Biochemist: The target is a bacterial HicB-like antitoxin domain protein: MKYVIIIHKDSESDYGVTVPDLPGCFSAGSTLDEAIENTREAIECHLEGLLLDGESVPAPLPVEIHQLNPNYLGGTWSTIHLDFNDENFHYLISTS

The starting design is an 87-residue minibinder: SLTRKEKGRELSKYIKEVLKERGIVTRFSLMGKNSSASKRVLAQFLEYIKSKAPSPKLKRKIQNYIEEVLKKGAKFSEVIEFLEKLN

In silico complex, binder last:
Amino acid sequence: MKYVIIIHKDSESDYGVTVPDLPGCFSAGSTLDEAIENTREAIECHLEGLLLDGESVPAPLPVEIHQLNPNYLGGTWSTIHLDFNDENFHYLISTS
Amino acid sequence: SLTRKEKGRELSKYIKEVLKERGIVTRFSLMGKNSSASKRVLAQFLEYIKSKAPSPKLKRKIQNYIEEVLKKGAKFSEVIEFLEKLN
């Protein structure tokens, strides 16, 4: 599974990350690598929570739609690949 | 001691309870506490909280703080203090 992320850093700040397709999912880190790993963990926790609550995973919007949002100005766009096992994902859906 | 994942869940749980006391019910996931995140990410966090606020008065208070954060920045701890004082 892949999620688009937006990464922001000011000259005096740590890295901040938002996951536009998962409202409420945020992370940060003192290095870029730490911020990316924290974001992967945040996404996994967010998805697990949705599935356990019996909620659907929101469909991703095209990145071009998110790029029109002025709150994302000045950021770096990237993607995070998740190691969600299809068997584990299917199991969570079927039992919740 | 707690792992990074467990620490993130505890912080998220705390923030959710603070917001719930102010009538703001959210789904929320946060990793990387104590960071001085960029102004844009702090504003996005506050915009999400504002979108869940139950009243125009509360939304206005949050909007005013967003504008301050975009001008001056903030530490994440200062944003939490704002939320703790939010009525």

How does it sit?

Structural biologist: Its strand, Ser29 to Met31, pairs with the target's backbone at Gly24, Phe26 and Ala28. Its first helix offers arginines to target Glu41 and Glu48, while its second covers target His8 and Phe26. All structures and outcomes here come from computed predictions, not measurements.

Biochemist: With that as our template, does Ser38Trp+Gln44Ile sacrifice binding strength?

Structural biologist: Yes, predicted strength falls sharply. In the template, Ser38 rests against target His8, and Gln44 hydrogen-bonds to target Thr18 and Asn71. Added bulk or lost hydrogen bonds could be responsible, but the variant cannot be placed reliably.

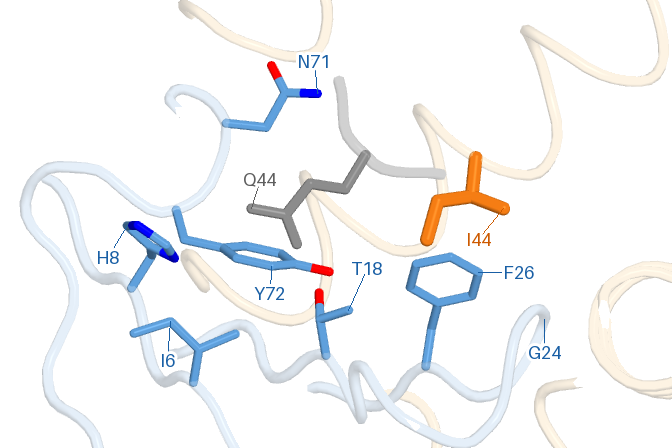
Gln44Ile laid onto the earlier pose, with the old side chain gray, the new one orange, and target residues including Thr18 and Asn71 blue. The close-ups each come from a single predicted structure, whose polar contacts are dashed; the text counts only contacts that most of the models share.

Biochemist: Should Ser35Arg+Ser38Gln be considered a downgrade?

Structural biologist: Yes, a large predicted downgrade. These loop serines lie by target Asp14 and His8, respectively. Longer side chains may fit poorly, though there is no trustworthy pose to check.

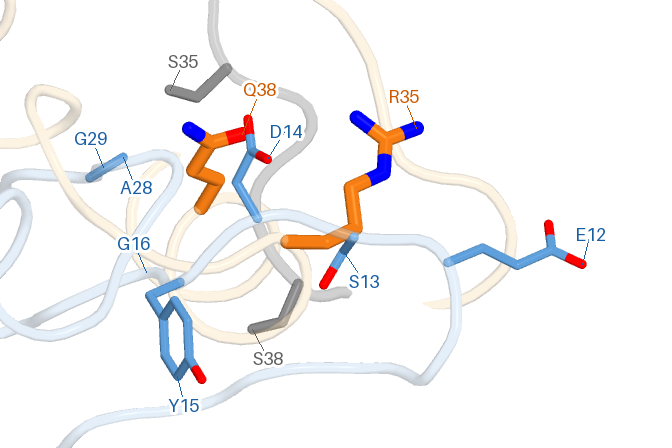
Ser35Arg+Ser38Gln laid onto the earlier pose near target Ser13 and Asp14.

Biochemist: How would you rate Leu30Lys+Ser36Met+Tyr48Ala?

Structural biologist: Very harmful, by prediction, with no dependable binding mode. Leu30 and Tyr48 both cover target Phe26 in the template, so charging one and shortening the other may spoil that nonpolar patch. Replacing Ser36, beside target Asp14, could also contribute.

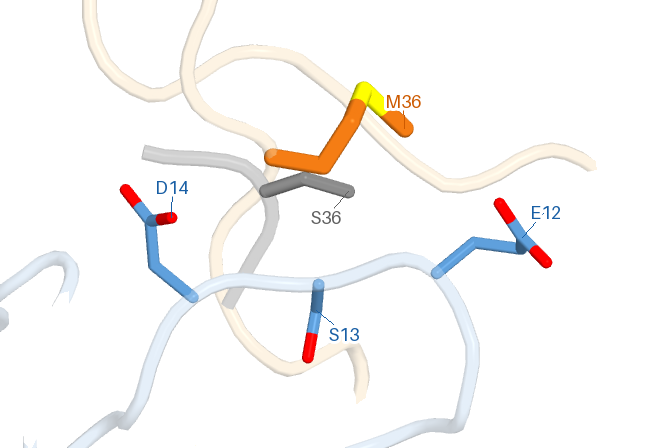
Ser36Met near target Glu12, Ser13 and Asp14.

Biochemist: Is Tyr48Phe a better binder, worse, or equivalent?

Structural biologist: Equivalent, as modelled, so the template stays. The ring loses contact with target Phe26 but still meets Pro23 and Gly24, suggesting that the hydroxyl adds little.

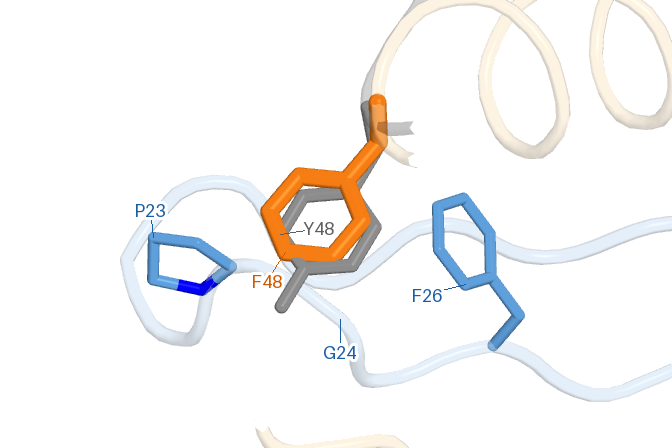
Tyr48Phe beside target Pro23, Gly24 and Phe26.

Biochemist: In deciding what to keep, should we expect Lys5Arg+Gln44Asn+Glu47Leu to bind worse?

Structural biologist: No, it is predicted to bind better, and becomes the template. Where Lys5 only grazes the target helix, Arg5 forms a salt bridge with its Glu44 and leans on its Cys45. Asn44 keeps just the hydrogen bond to target Asn71, which Leu47 now brushes and binder Arg40 presses against. The new charge pair may help, but no mutation is tested alone.

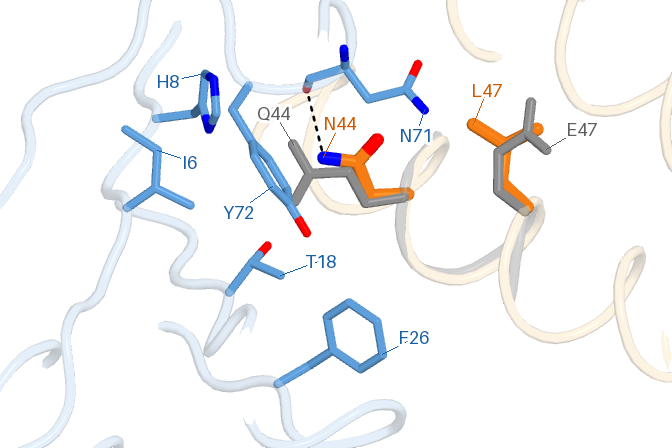
Gln44Asn+Glu47Leu near target Thr18, Asn71 and Tyr72.

Biochemist: Does Val41Leu give up binding strength?

Structural biologist: Yes, a great deal in the prediction, and no convincing pose emerges. Val41, on the second helix, sits against Gly16 of a target strand. Leucine's shape may suit that close approach poorly.

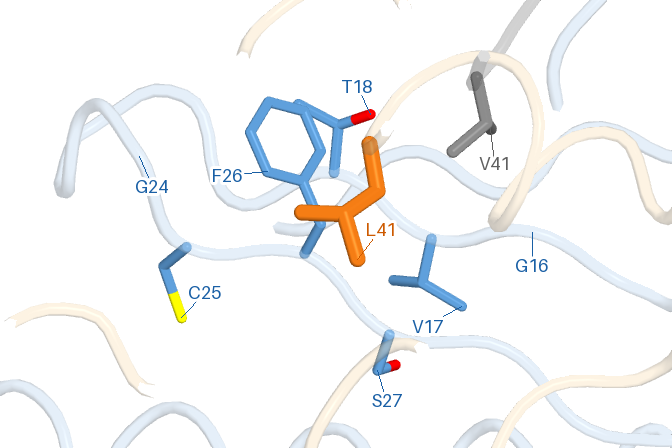
Val41Leu laid onto the earlier pose near target Gly16 and Phe26.

Biochemist: Would Phe28Ile be a step down?

Structural biologist: No, a large predicted step up, and it is carried forward. Phe28, just before the binder's strand, lies against target Phe26, whereas Ile28 only skims target Gly24. Elsewhere, Arg5 and Lys16 gain salt bridges to target Glu41 and Asp53, though Met31 leaves target Cys45. Removing the ring may let the binder settle better overall.

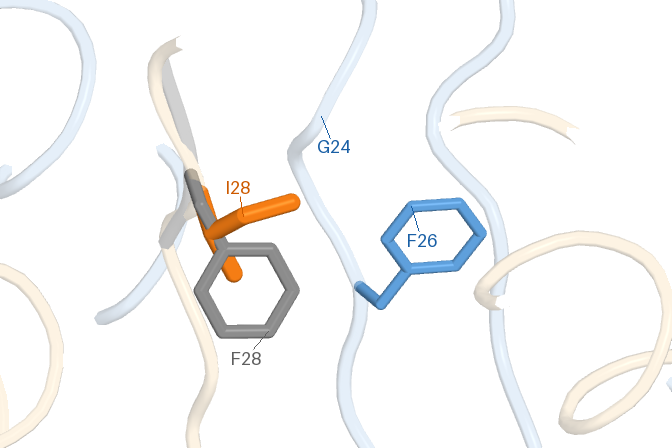
Phe28Ile beside target Gly24 and Phe26.

Biochemist: What is your rating of Lys33Ile+Ser35Asp?

Structural biologist: Beneficial, the prediction says, and both join the template. Lys33 has no stable partner, but Ile33 lies against target Phe26 and Ser27. Asp35 gives up the serine's contacts with target Asp14, Ala28 and Gly29, and the previous round's two new salt bridges disappear. Extra nonpolar cover plausibly outweighs those losses, although the mutations cannot be separated.

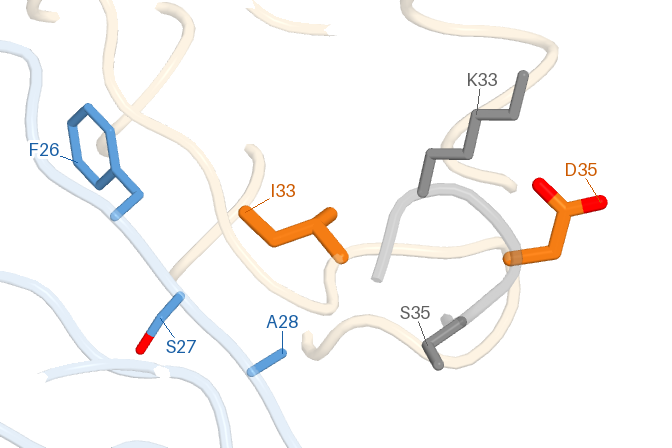
Lys33Ile+Ser35Asp near target Phe26, Ser27 and Ala28, with the old binder laid onto the new pose.

Biochemist: Evaluate Ser29Asn: better, worse or equivalent?

Structural biologist: Equivalent by computation, so Ser29 stays. Both residues pair with the backbone of target Gly24 and Phe26 and hydrogen-bond to target His46, so either small polar side chain seems adequate.

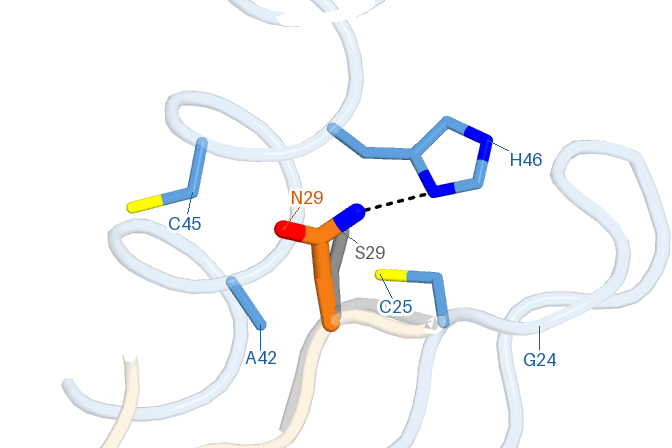
Ser29Asn near target Gly24, Cys45 and His46.

Biochemist: Should Arg4Ile+Ile28Leu+Ser36Lys bind worse than the template?

Structural biologist: Yes, it is predicted to bind far worse, in a different pose. Arg4's bonds to target Asn38 and Glu41 vanish, as does Ser36's backbone bond to target Asp14. None of the replacements finds a lasting partner, and any could be driving the shift.

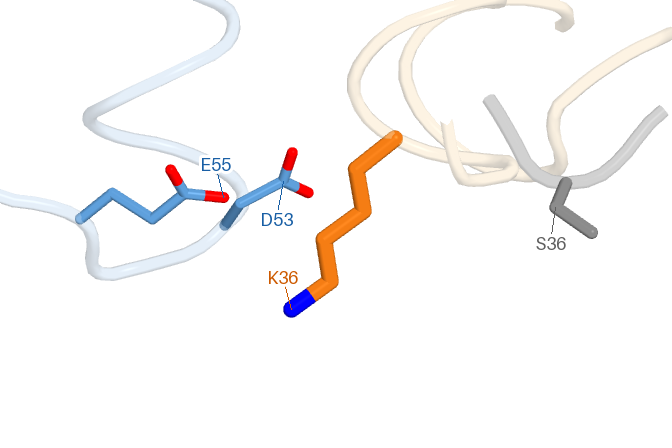
Ser36Lys near target Asp53 and Glu55, with the old binder laid onto the new pose.

Biochemist: On the current template, does Tyr48Phe cost any strength?

Structural biologist: No, predicted strength is preserved. Either ring covers target Pro23, Gly24 and Phe26, again suggesting that the hydroxyl is dispensable. Tyr48 remains.

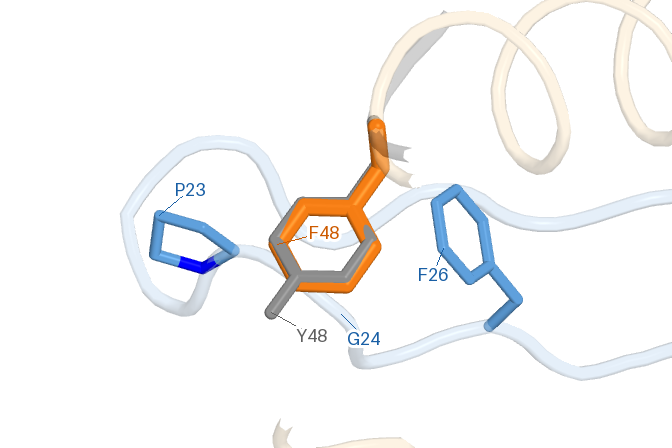
Tyr48Phe against target Pro23, Gly24 and Phe26.

Biochemist: Does Arg4Lys+Arg27Ile+Ser29Thr count as a downgrade?

Structural biologist: Yes, a severe one in the prediction, leaving the binder's placement uncertain. Isoleucine cannot reproduce the salt bridges from loop residue Arg27 to target Asp53 and Glu55. Thr29 might crowd the paired strand, and Lys4 might engage target Glu41 differently, so the blame cannot be assigned.

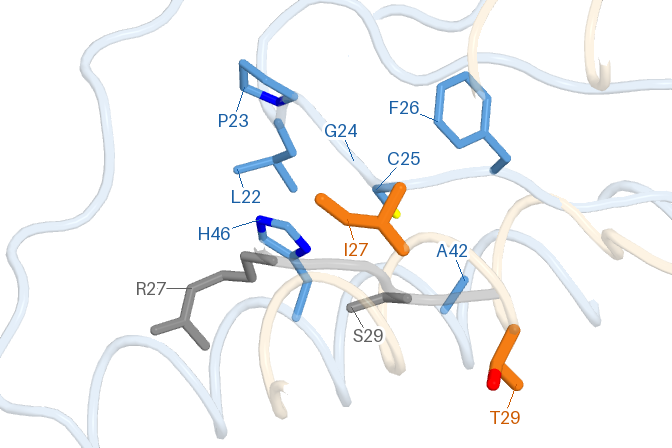
Arg27Ile+Ser29Thr laid onto the earlier pose near target Gly24, Phe26 and His46.

Biochemist: Rate Arg9Ile for binding.

Structural biologist: Neutral, as computed, and it is not adopted. Ile9 still touches target Cys45, but the salt bridge to target Glu48 goes, along with Arg5's to target Glu44. Those first-helix charge pairs appear expendable here.

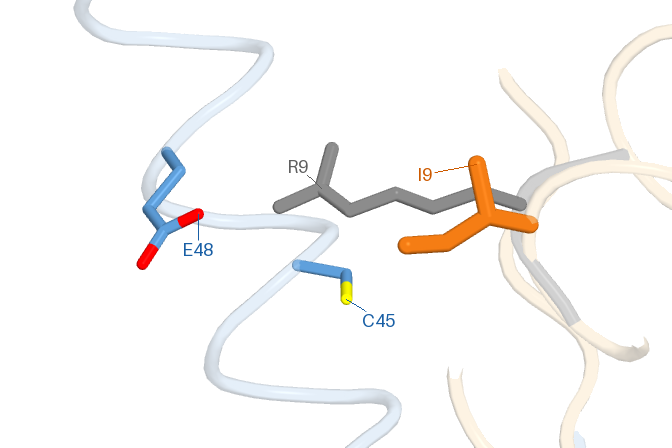
Arg9Ile beside target Cys45 and Glu48.

Biochemist: Is Leu30Val+Gly32Tyr+Lys39Tyr better, worse or much the same?

Structural biologist: A far worse binder, as modelled. Val30 and Tyr39 still meet target Phe26 and Asp10, and Tyr32 adds contacts with target Asn38 and Glu41. However, Met31 loses its backbone bond to target Ala28 and its contact with Asn38. Replacing the neighbouring glycine may distort the strand's end, though this round does not isolate it.

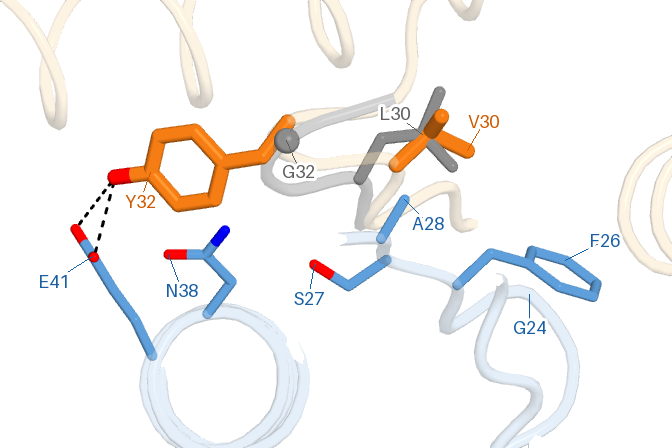
Leu30Val+Gly32Tyr near target Phe26, Ala28, Asn38 and Glu41.

Biochemist: Would you expect weaker binding from Phe45Ile?

Structural biologist: Yes, much weaker binding is predicted. Ile45 still reaches target Phe26, but the binder sits differently. The size and shape of phenylalanine may be what seats the second helix.

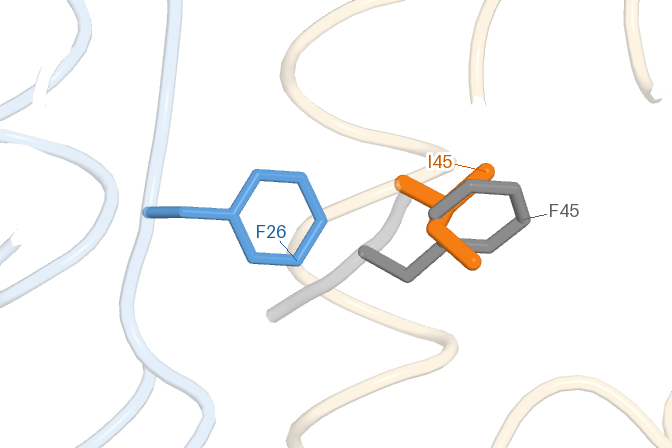
Phe45Ile beside target Phe26, with the old binder laid onto the new pose.

Biochemist: Does Arg27Glu+Phe45Trp sacrifice strength?

Structural biologist: Yes, the computed loss is large. Glu27 forfeits both salt bridges and brings a negative charge close to target Asp53. Trp45 keeps touching target Phe26, while Tyr48 loses that contact. Repulsion and crowding are both plausible.

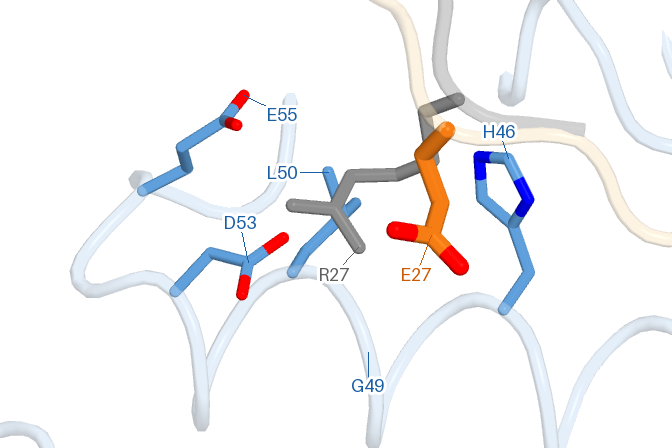
Arg27Glu near target His46, Asp53 and Glu55.

Biochemist: Should we regard Ile28Val+Ser36Gln+Arg40Pro as a downgrade?

Structural biologist: No, essentially a lateral move in the prediction, so the template holds. Val28 still grazes target Gly24, and Gln36 preserves the backbone bond to target Asp14. Pro40 stays against target His8 but drops the arginine's bonds to target Asn71, which seem optional.

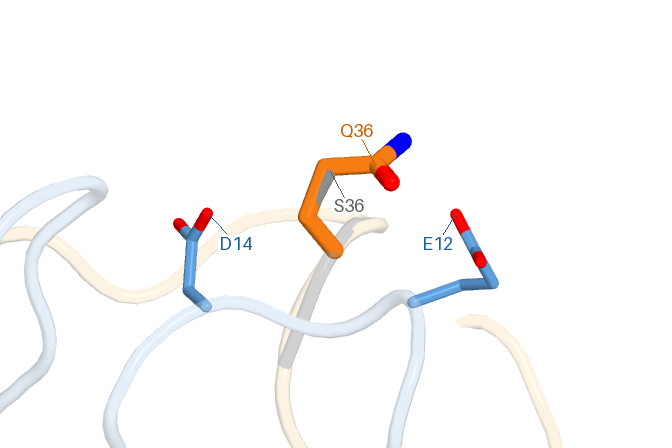
Ser36Gln beside target Glu12 and Asp14.

Biochemist: How does Arg27Asn+Leu47Asp rate?

Structural biologist: Predicted neutral, and not carried forward. Asn27 trades the salt bridges for a hydrogen bond to target Glu55, while Asp47 hydrogen-bonds to target Asn71 where leucine simply touches it. A positive charge at binder position 27 thus looks unnecessary, unless Asp47 is compensating.

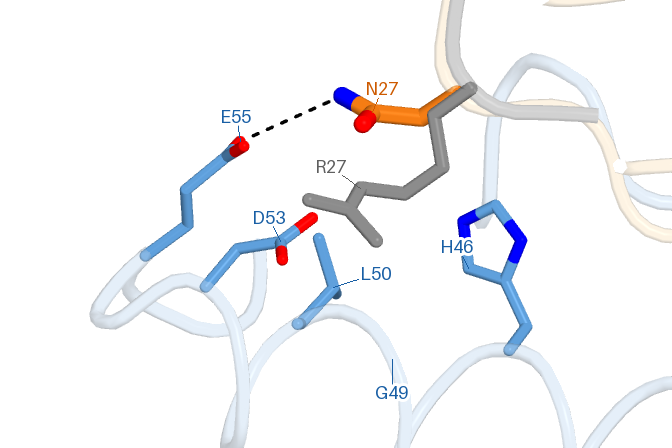
Arg27Asn near target Asp53 and Glu55.

Biochemist: And Val41His: better, worse or equivalent?

Structural biologist: Equivalent, as modelled, so Val41 stays. Histidine keeps the contacts with target Gly16 and Phe26 and adds hydrogen bonds to the backbone of target Val17 and Ser27. Size alone therefore cannot explain the leucine result; a flat, polar ring may fit where leucine does not.

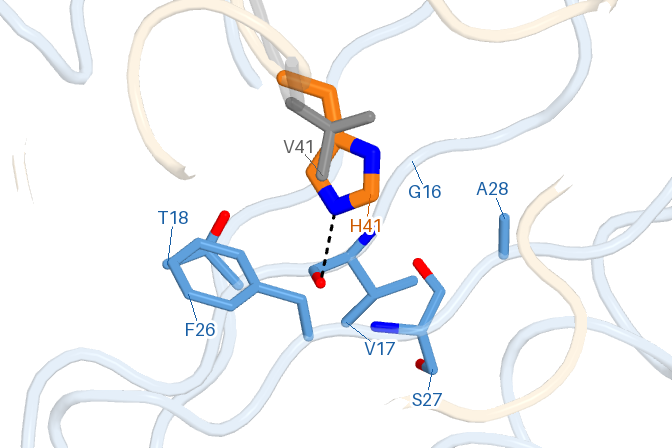
Val41His near target Gly16, Val17, Phe26 and Ser27.

Biochemist: Which design comes out best overall?

Structural biologist: The one carrying Lys5Arg+Phe28Ile+Lys33Ile+Ser35Asp+Gln44Asn+Glu47Leu. It is predicted to bind far better than the start, with a confidently modelled interface.

Its sequence is: SLTRREKGRELSKYIKEVLKERGIVTRISLMGINDSASKRVLANFLLYIKSKAPSPKLKRKIQNYIEEVLKKGAKFSEVIEFLEKLN

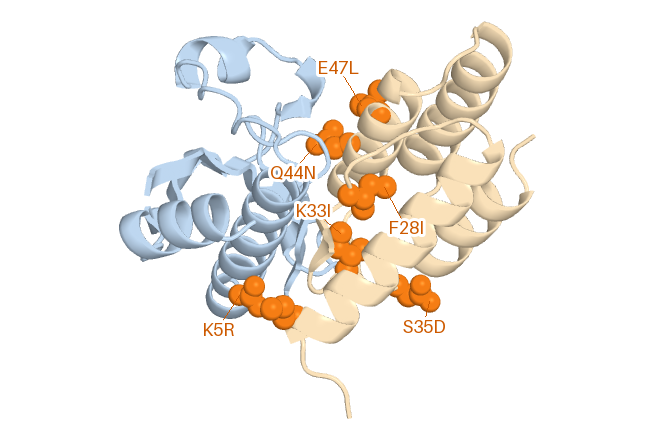
The final complex, with the target pale blue, the binder pale orange, and side chains that differ from the start as orange spheres.

Biochemist: So what does this target want from a binder?

Structural biologist: The predictions favor a binder strand paired with the target's backbone from Gly24 to Ala28, with serine or asparagine at 29 bonding to target His46 and Met31 lying against the target helix. They also favor a nonpolar surround for target Phe26, supplied by Leu30, Ile33, Val41, Phe45 and tyrosine or phenylalanine at 48. Binder position 28 does better with isoleucine, and probably valine, than with phenylalanine, while 41 also accepts histidine.

Around that core, the binder's arginines at 4, 5, 9 and 27 complement the target's acidic residues, although several salt bridges can go at little predicted cost. Ser36 and Asn44 add hydrogen bonds to target Asp14 and Thr18.

The clearest things to avoid in the binder are leucine at 41 and isoleucine at 45. Less certainly, because these appear only in combinations, the predictions disfavor a negative charge at 27, bulk at 32 or 38, lysine at 30 and losing the ring at 48.